The binder covered a broad surface of a galectin from Caenorhabditis briggsae, made up mostly of β-strands and the loops between them. In the starting design, a 91-residue minibinder, two helices laid side chains across this surface, while two strands paired with target strands through backbone hydrogen bonds.

Target sequence: MAITVQPTSIYFQVDISCQIFTNWCVSLKVIELDTFFPNTAVVTVGPKCLDHRDTIALNTNGEIAGDGWFGNRFEFMGEVTHICTRKGETLMFHRRLGYYPDHLKAIRRKFRVEVNEKGVNQ

Starting binder sequence: SGSEDEVSEEERQRRMAAFYKKYQAEAEENQKNPSPKVVAIFNQTAVPAEEGNKEIDQEFRAHLEEKGLLGKKDLVAVIDDSDDDSDAELQ

Computed backbone of the complex, before any changes:
Amino acid sequence: MAITVQPTSIYFQVDISCQIFTNWCVSLKVIELDTFFPNTAVVTVGPKCLDHRDTIALNTNGEIAGDGWFGNRFEFMGEVTHICTRKGETLMFHRRLGYYPDHLKAIRRKFRVEVNEKGVNQ
Amino acid sequence: SGSEDEVSEEERQRRMAAFYKKYQAEAEENQKNPSPKVVAIFNQTAVPAEEGNKEIDQEFRAHLEEKGLLGKKDLVAVIDDSDDDSDAELQ
């Protein structure tokens, strides 16, 4: 008997806004936090630079395999890197994208994030 | 006095271009060396939010139908963090 571990479909949408400057940039790195392999990057969305205030949806749609053996959960972290800053310096912060049990076969989640001078220098 | 605290438009554009180049290179490197847990990538987009929501919701629904997951609430999570507002304390 063959046991097949079916992957989980992830449809994350991170709506990112810069309300304080018209010229700004953003990039998102989605990291799957895993006790077996540390800080495994799943996908990068962007970079995107804009010349007007807007809310930009960074979408990542894909399938990710679970570990299949130990009572697994998916834990995701978003690393948001941006220039929504007075001096054009690059800042970075983390946004938790949640915990999910691995029996879920599909996850659709929307997040709202304002970058406005948030984070630490890169 | 504000000129000492301000970055010229030219310098800001230069910093934005450097940002783009750096993080584009990182994105390309990640595509070459994806996590072994990634099975498939369907879409990676950066679009104005008001234009993208309907298409992605339709794409998700079509994906559920293709996988036989329509109506399987125990296997599907749909979460919208826009419920986070400042008036929640008036319970």

All structures and effects described here were predicted by computation, and none was checked by experiment.

## Round 1: Positions 35 and 55

Together, the binder changes S35→G and E55→Q were predicted to improve binding, and both entered the working design. Loop residue S35 had rested against target T40, whereas glycine made a backbone hydrogen bond with target A41, and binder P36 took over the T40 contact. Glycine's flexibility may have let the loop settle. Position 55 had no steady contact before or after losing its negative charge, but neither change could be credited alone.

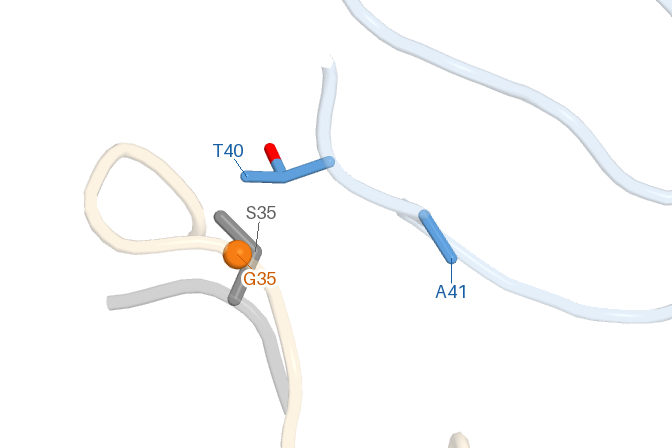
S35→G beside target T40 and A41, with the old side chain in gray, the new in orange and target residues in blue. Only one of the repeated predictions is pictured each time, with dashes for its possible hydrogen bonds; the description keeps to bonds found in a majority of the models.

## Round 2: Positions 44 and 46

Q44→M with A46→L was predicted to impair binding, and the pair was dropped. In the first strand, methionine kept the contact with target V43 and added V45, while leucine extended from target K48 to V45, G46 and L58. Elsewhere, salt bridges to target E63 and R109 disappeared. The added nonpolar bulk may have shifted the overall fit.

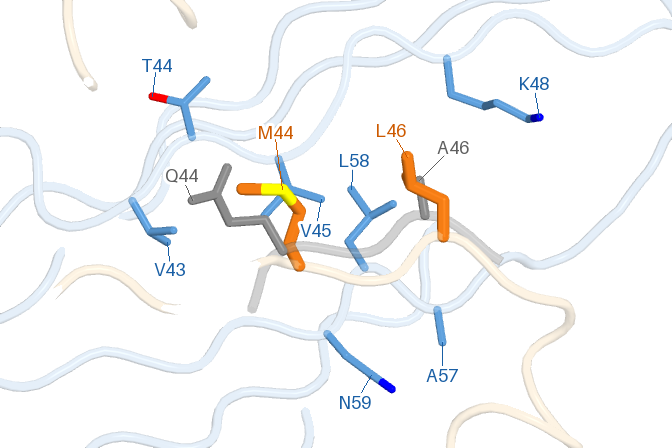
Q44→M and A46→L with target V43, V45, K48 and L58.

## Round 3: Position 49

A49→V was predicted to improve binding and was carried forward. In the second helix, alanine had touched target T55 and formed a backbone hydrogen bond with it. Valine lost that bond but lay against both target T55 and D15, suggesting that its branched side chain covered the site more fully. The binder loop at P34 and K37 also gained backbone hydrogen bonds to target V42 and T40.

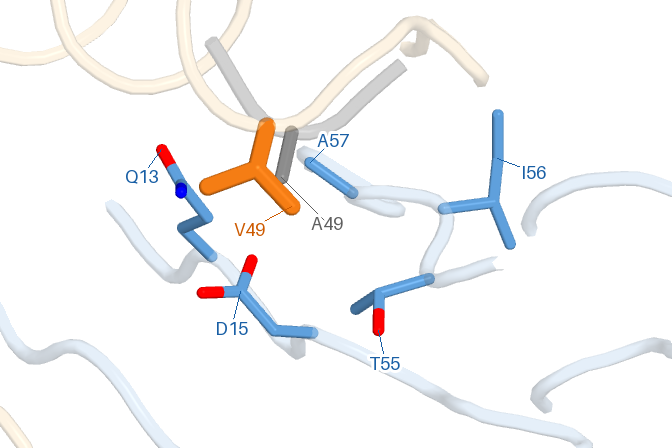
A49→V with target Q13, D15 and T55.

## Round 4: Positions 30 and 37

Predicted binding stayed about the same with N30→D and K37→N, which were not kept. Aspartate in the first helix still hydrogen-bonded to target T44 but left V42. In the loop, asparagine traded lysine's salt bridges with target E32 and D34 for a hydrogen bond to E32, retaining the backbone bond to A65. A new salt bridge between binder D5 and target K87 may have helped offset the losses.

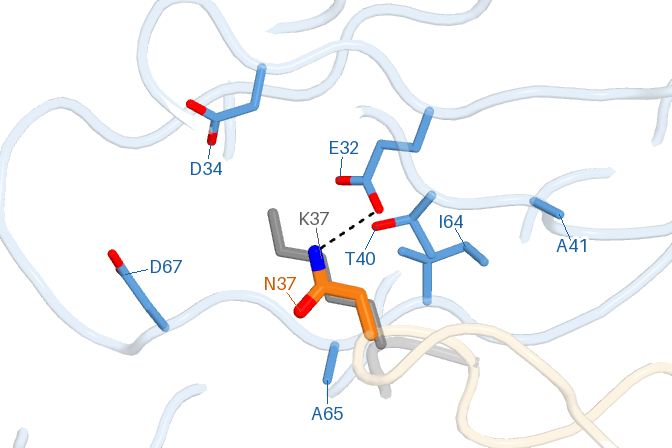
K37→N with target E32, D34, T40 and A65.

## Round 5: Positions 23 and 82

Y23→H and S82→G made no appreciable difference to predicted binding, so the working design stood. Histidine in the first helix preserved tyrosine's contacts with target S27, P47 and T81. In the tail, glycine gave up serine's hydrogen bonds to target R95 and R109 and only grazed R112.

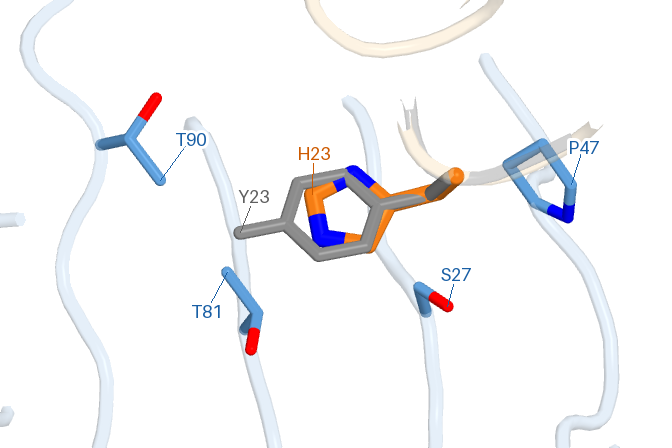
Y23→H with target S27, P47, T81 and T90.

## Round 6: Positions 3 and 89

The pair S3→G and E89→W was predicted to be neutral and was set aside. Position 3 had no lasting contact in either form. Near the binder's other end, tryptophan replaced a salt bridge to target R73 with contacts to the rings of target Y99, Y100 and P101, possibly an even exchange.

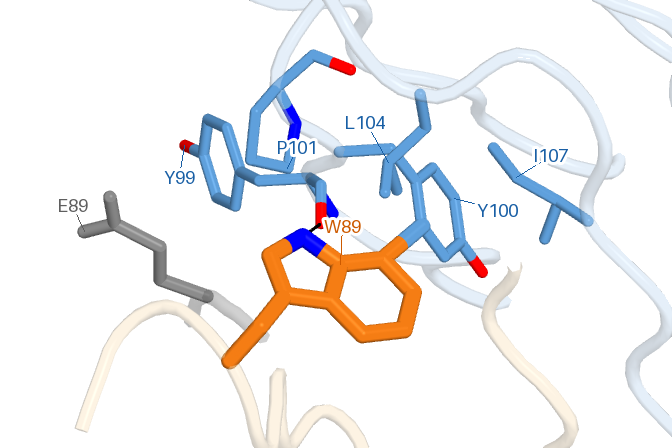
E89→W near target Y99, Y100 and P101, with the old binder laid onto the new pose.

## Round 7: Position 63

H63→Y left predicted binding essentially unchanged and was not adopted. Both rings lay against target S9 and Y11 from the second helix. Tyrosine also reached target A106 and hydrogen-bonded to target E63 instead of S9, so one polar contact apparently stood in for another.

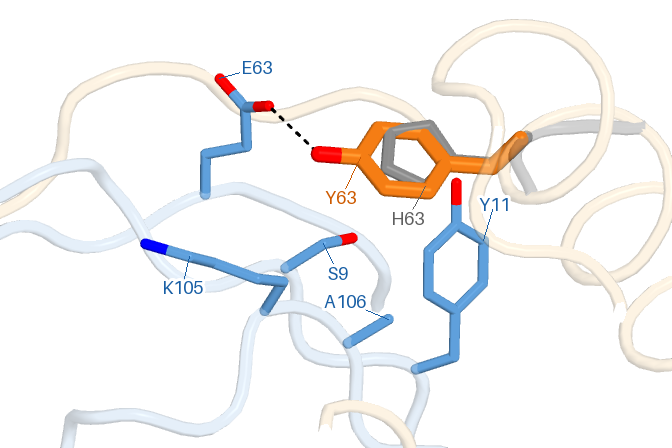
H63→Y with target S9, Y11, E63 and A106.

## Round 8: Position 76

No clear effect on binding was predicted for V76→Y, and valine stayed. In the second strand, valine had only brushed target L104 and A106. Tyrosine met A106 more firmly, but neighboring binder L75 lost its backbone bond to that residue, perhaps cancelling the gain.

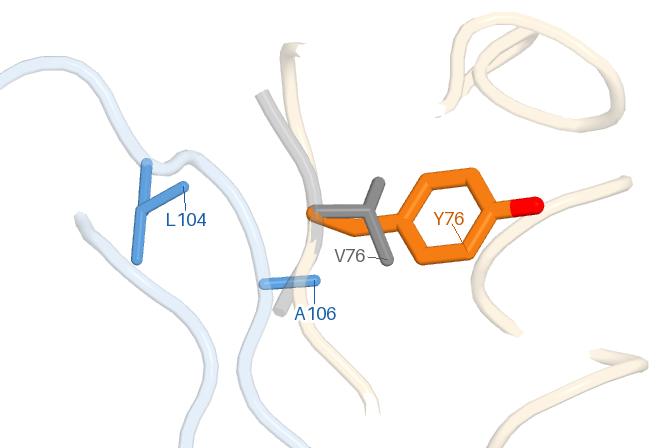
V76→Y with target L104 and A106.

## Round 9: Position 49

With V49→L, predicted binding was about level with the working design, which kept valine. Leucine held the contact with target D15 but lost T55. The longer side chain thus offered no evident advantage at this point in the second helix.

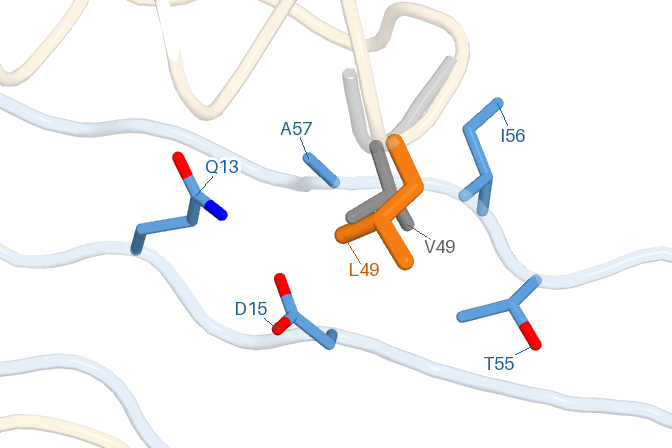
V49→L with target Q13, D15 and T55.

## Round 10: Position 23

On its own, Y23→H was predicted neither to improve nor to impair binding, and it was not retained. Histidine again matched tyrosine's contacts with target S27, P47 and T81, suggesting that a smaller flat ring sufficed there.

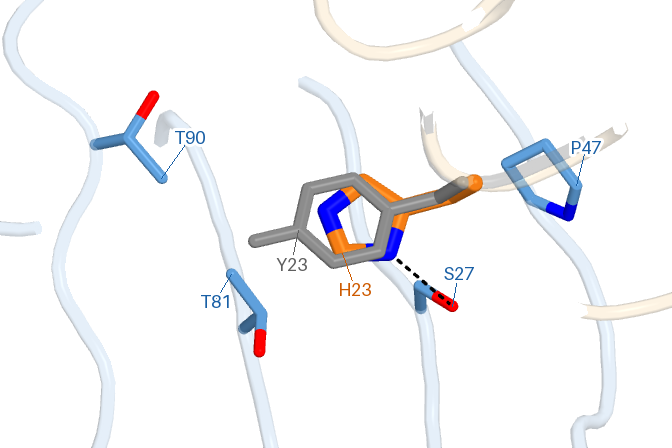
Y23→H beside target S27, P47 and T81.

## Round 11: Positions 20 and 90

Combining Y20→M with L90→W had little effect on predicted binding, and neither was kept. In the first helix, methionine covered target P47 and C49 as tyrosine had, and added K48, consistent with a mainly nonpolar role. Tail position 90 merely exchanged a glancing contact with target L104 for one with Y99.

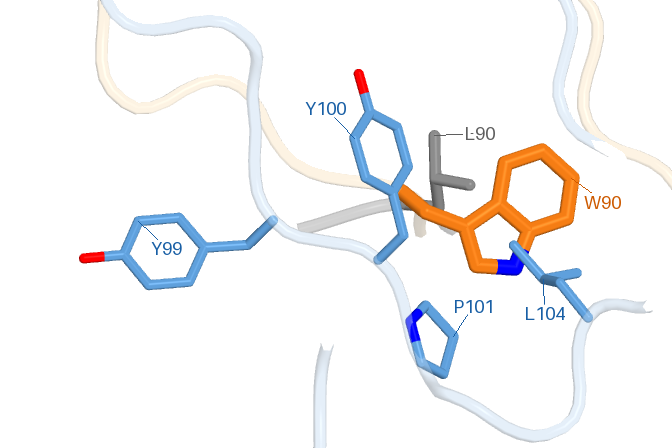
L90→W with target Y99, Y100, P101 and L104.

## Round 12: Position 47

V47→I was predicted to leave binding much as it was and did not go forward. Either residue joined the first strand to target A57 by a backbone hydrogen bond, an interaction that an extra side-chain carbon would do little to alter.

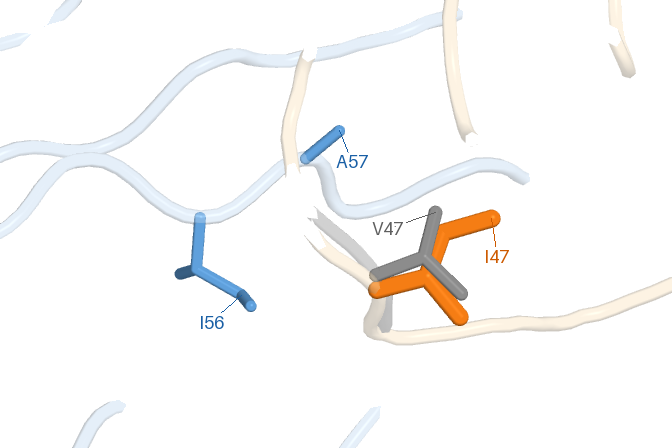
V47→I with target I56 and A57.

## Round 13: Positions 7 and 67

Predicted binding held steady after V7→M and K67→R, so both were set aside. Near the N-terminus, methionine extended valine's contact with target K87 to G88. Arginine in the second helix turned a faint contact with target E63 into a salt bridge, while binder M16 lost touch with target I83. The contacts did not clearly explain the lack of benefit.

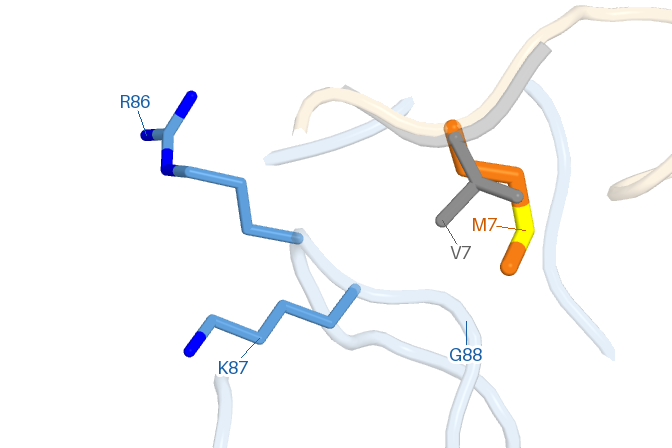
V7→M with target R86, K87 and G88.

## Round 14: Position 6

E6→Y produced no real shift in predicted binding and was not adopted. Tyrosine leaned on target R86, which glutamate had scarcely reached. Aromatic rings can stack against arginine, but such a contact from the N-terminal loop may have been too peripheral to matter.

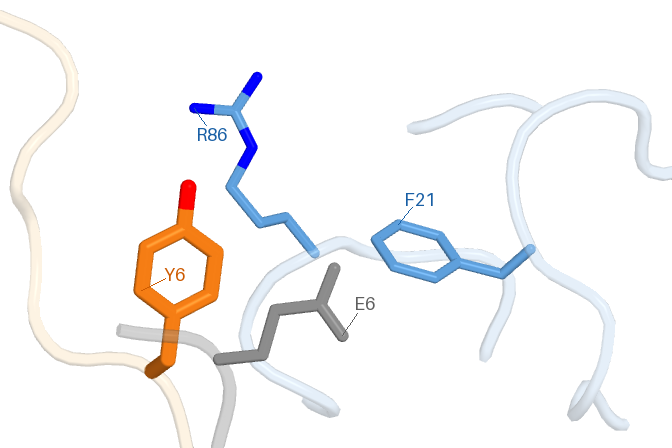
E6→Y with target F21 and R86.

## Round 15: Position 69

The change L69→K was predicted to impair binding, and leucine remained. From the loop after the second helix, leucine had rested against target K105, whereas lysine found no steady partner. Replacing a nonpolar contact with a like charge probably disfavored this approach. Backbone bonds from binder P34 and K37 to target V42 and T40 were also lost.

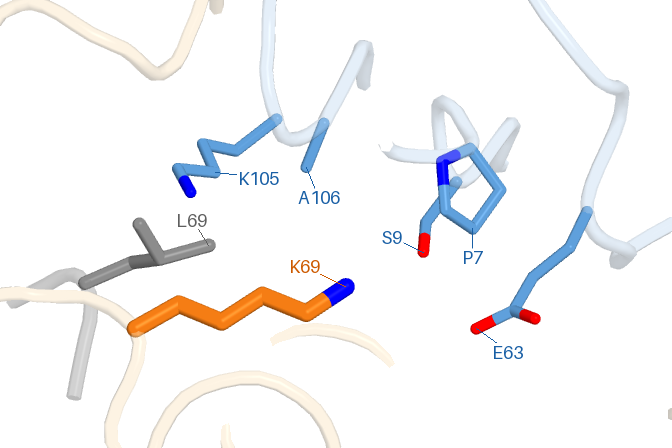
L69→K with target S9, E63, K105 and A106.

## Round 16: Positions 63 and 76

H63→Y combined with V76→I gave about the same predicted binding, leaving the working design in place. Tyrosine again stayed against target S9 and Y11 and moved the hydrogen bond from S9 to target E63. Isoleucine, like valine, only skimmed target L104 and A106.

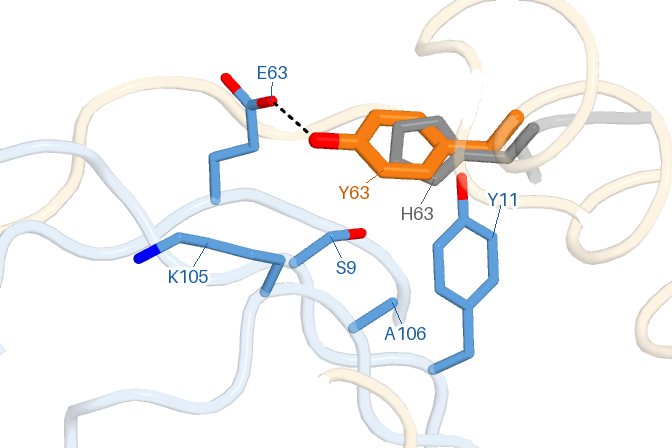
H63→Y beside target S9, Y11 and E63.

## The final design and the target's preferences

The best design came from round 3 and carried S35→G, A49→V and E55→Q. It was predicted to bind better than the starting design, and its interface was modelled with confidence.

Final binder sequence: SGSEDEVSEEERQRRMAAFYKKYQAEAEENQKNPGPKVVAIFNQTAVPVEEGNKQIDQEFRAHLEEKGLLGKKDLVAVIDDSDDDSDAELQ

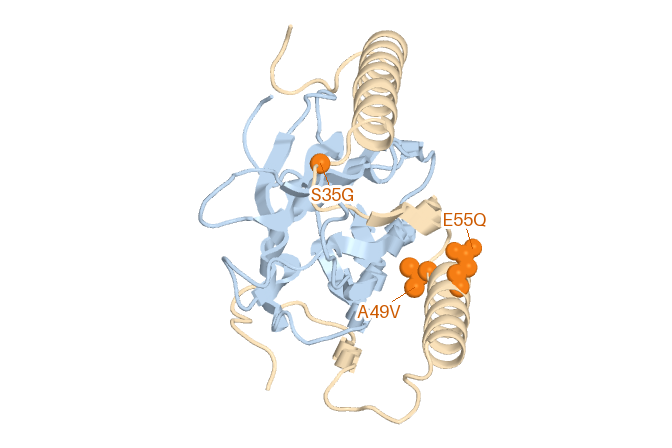
The final complex, with the target in pale blue, the binder in pale orange and side chains that differ from the start as orange spheres.

In the models, the binder's first helix set nonpolar and aromatic side chains at M16, F19, Y20 and Y23 on the patch around target C25, P47 and I83. The second helix placed I56 and F60 against target Y11 and R108, with acidic D57 bridging to target R108 and K110. Backbone pairing joined binder V39–V47 to target A57–E63, and binder L75–I79 to target K105–K110. Most of these positions, including F19 and F60, were never varied, so their importance was inferred from contacts alone.

The predictions favored a medium-sized aliphatic residue at binder position 49, where valine surpassed alanine and leucine did about as well as valine. They also favored glycine at 35 together with glutamine at 55, and nonpolar leucine at 69. Either histidine or tyrosine served at 23 and 63. They argued against lysine at 69, near target K105, and against methionine at 44 combined with leucine at 46. Larger side chains near the binder's ends could add contacts but brought no predicted gain in binding.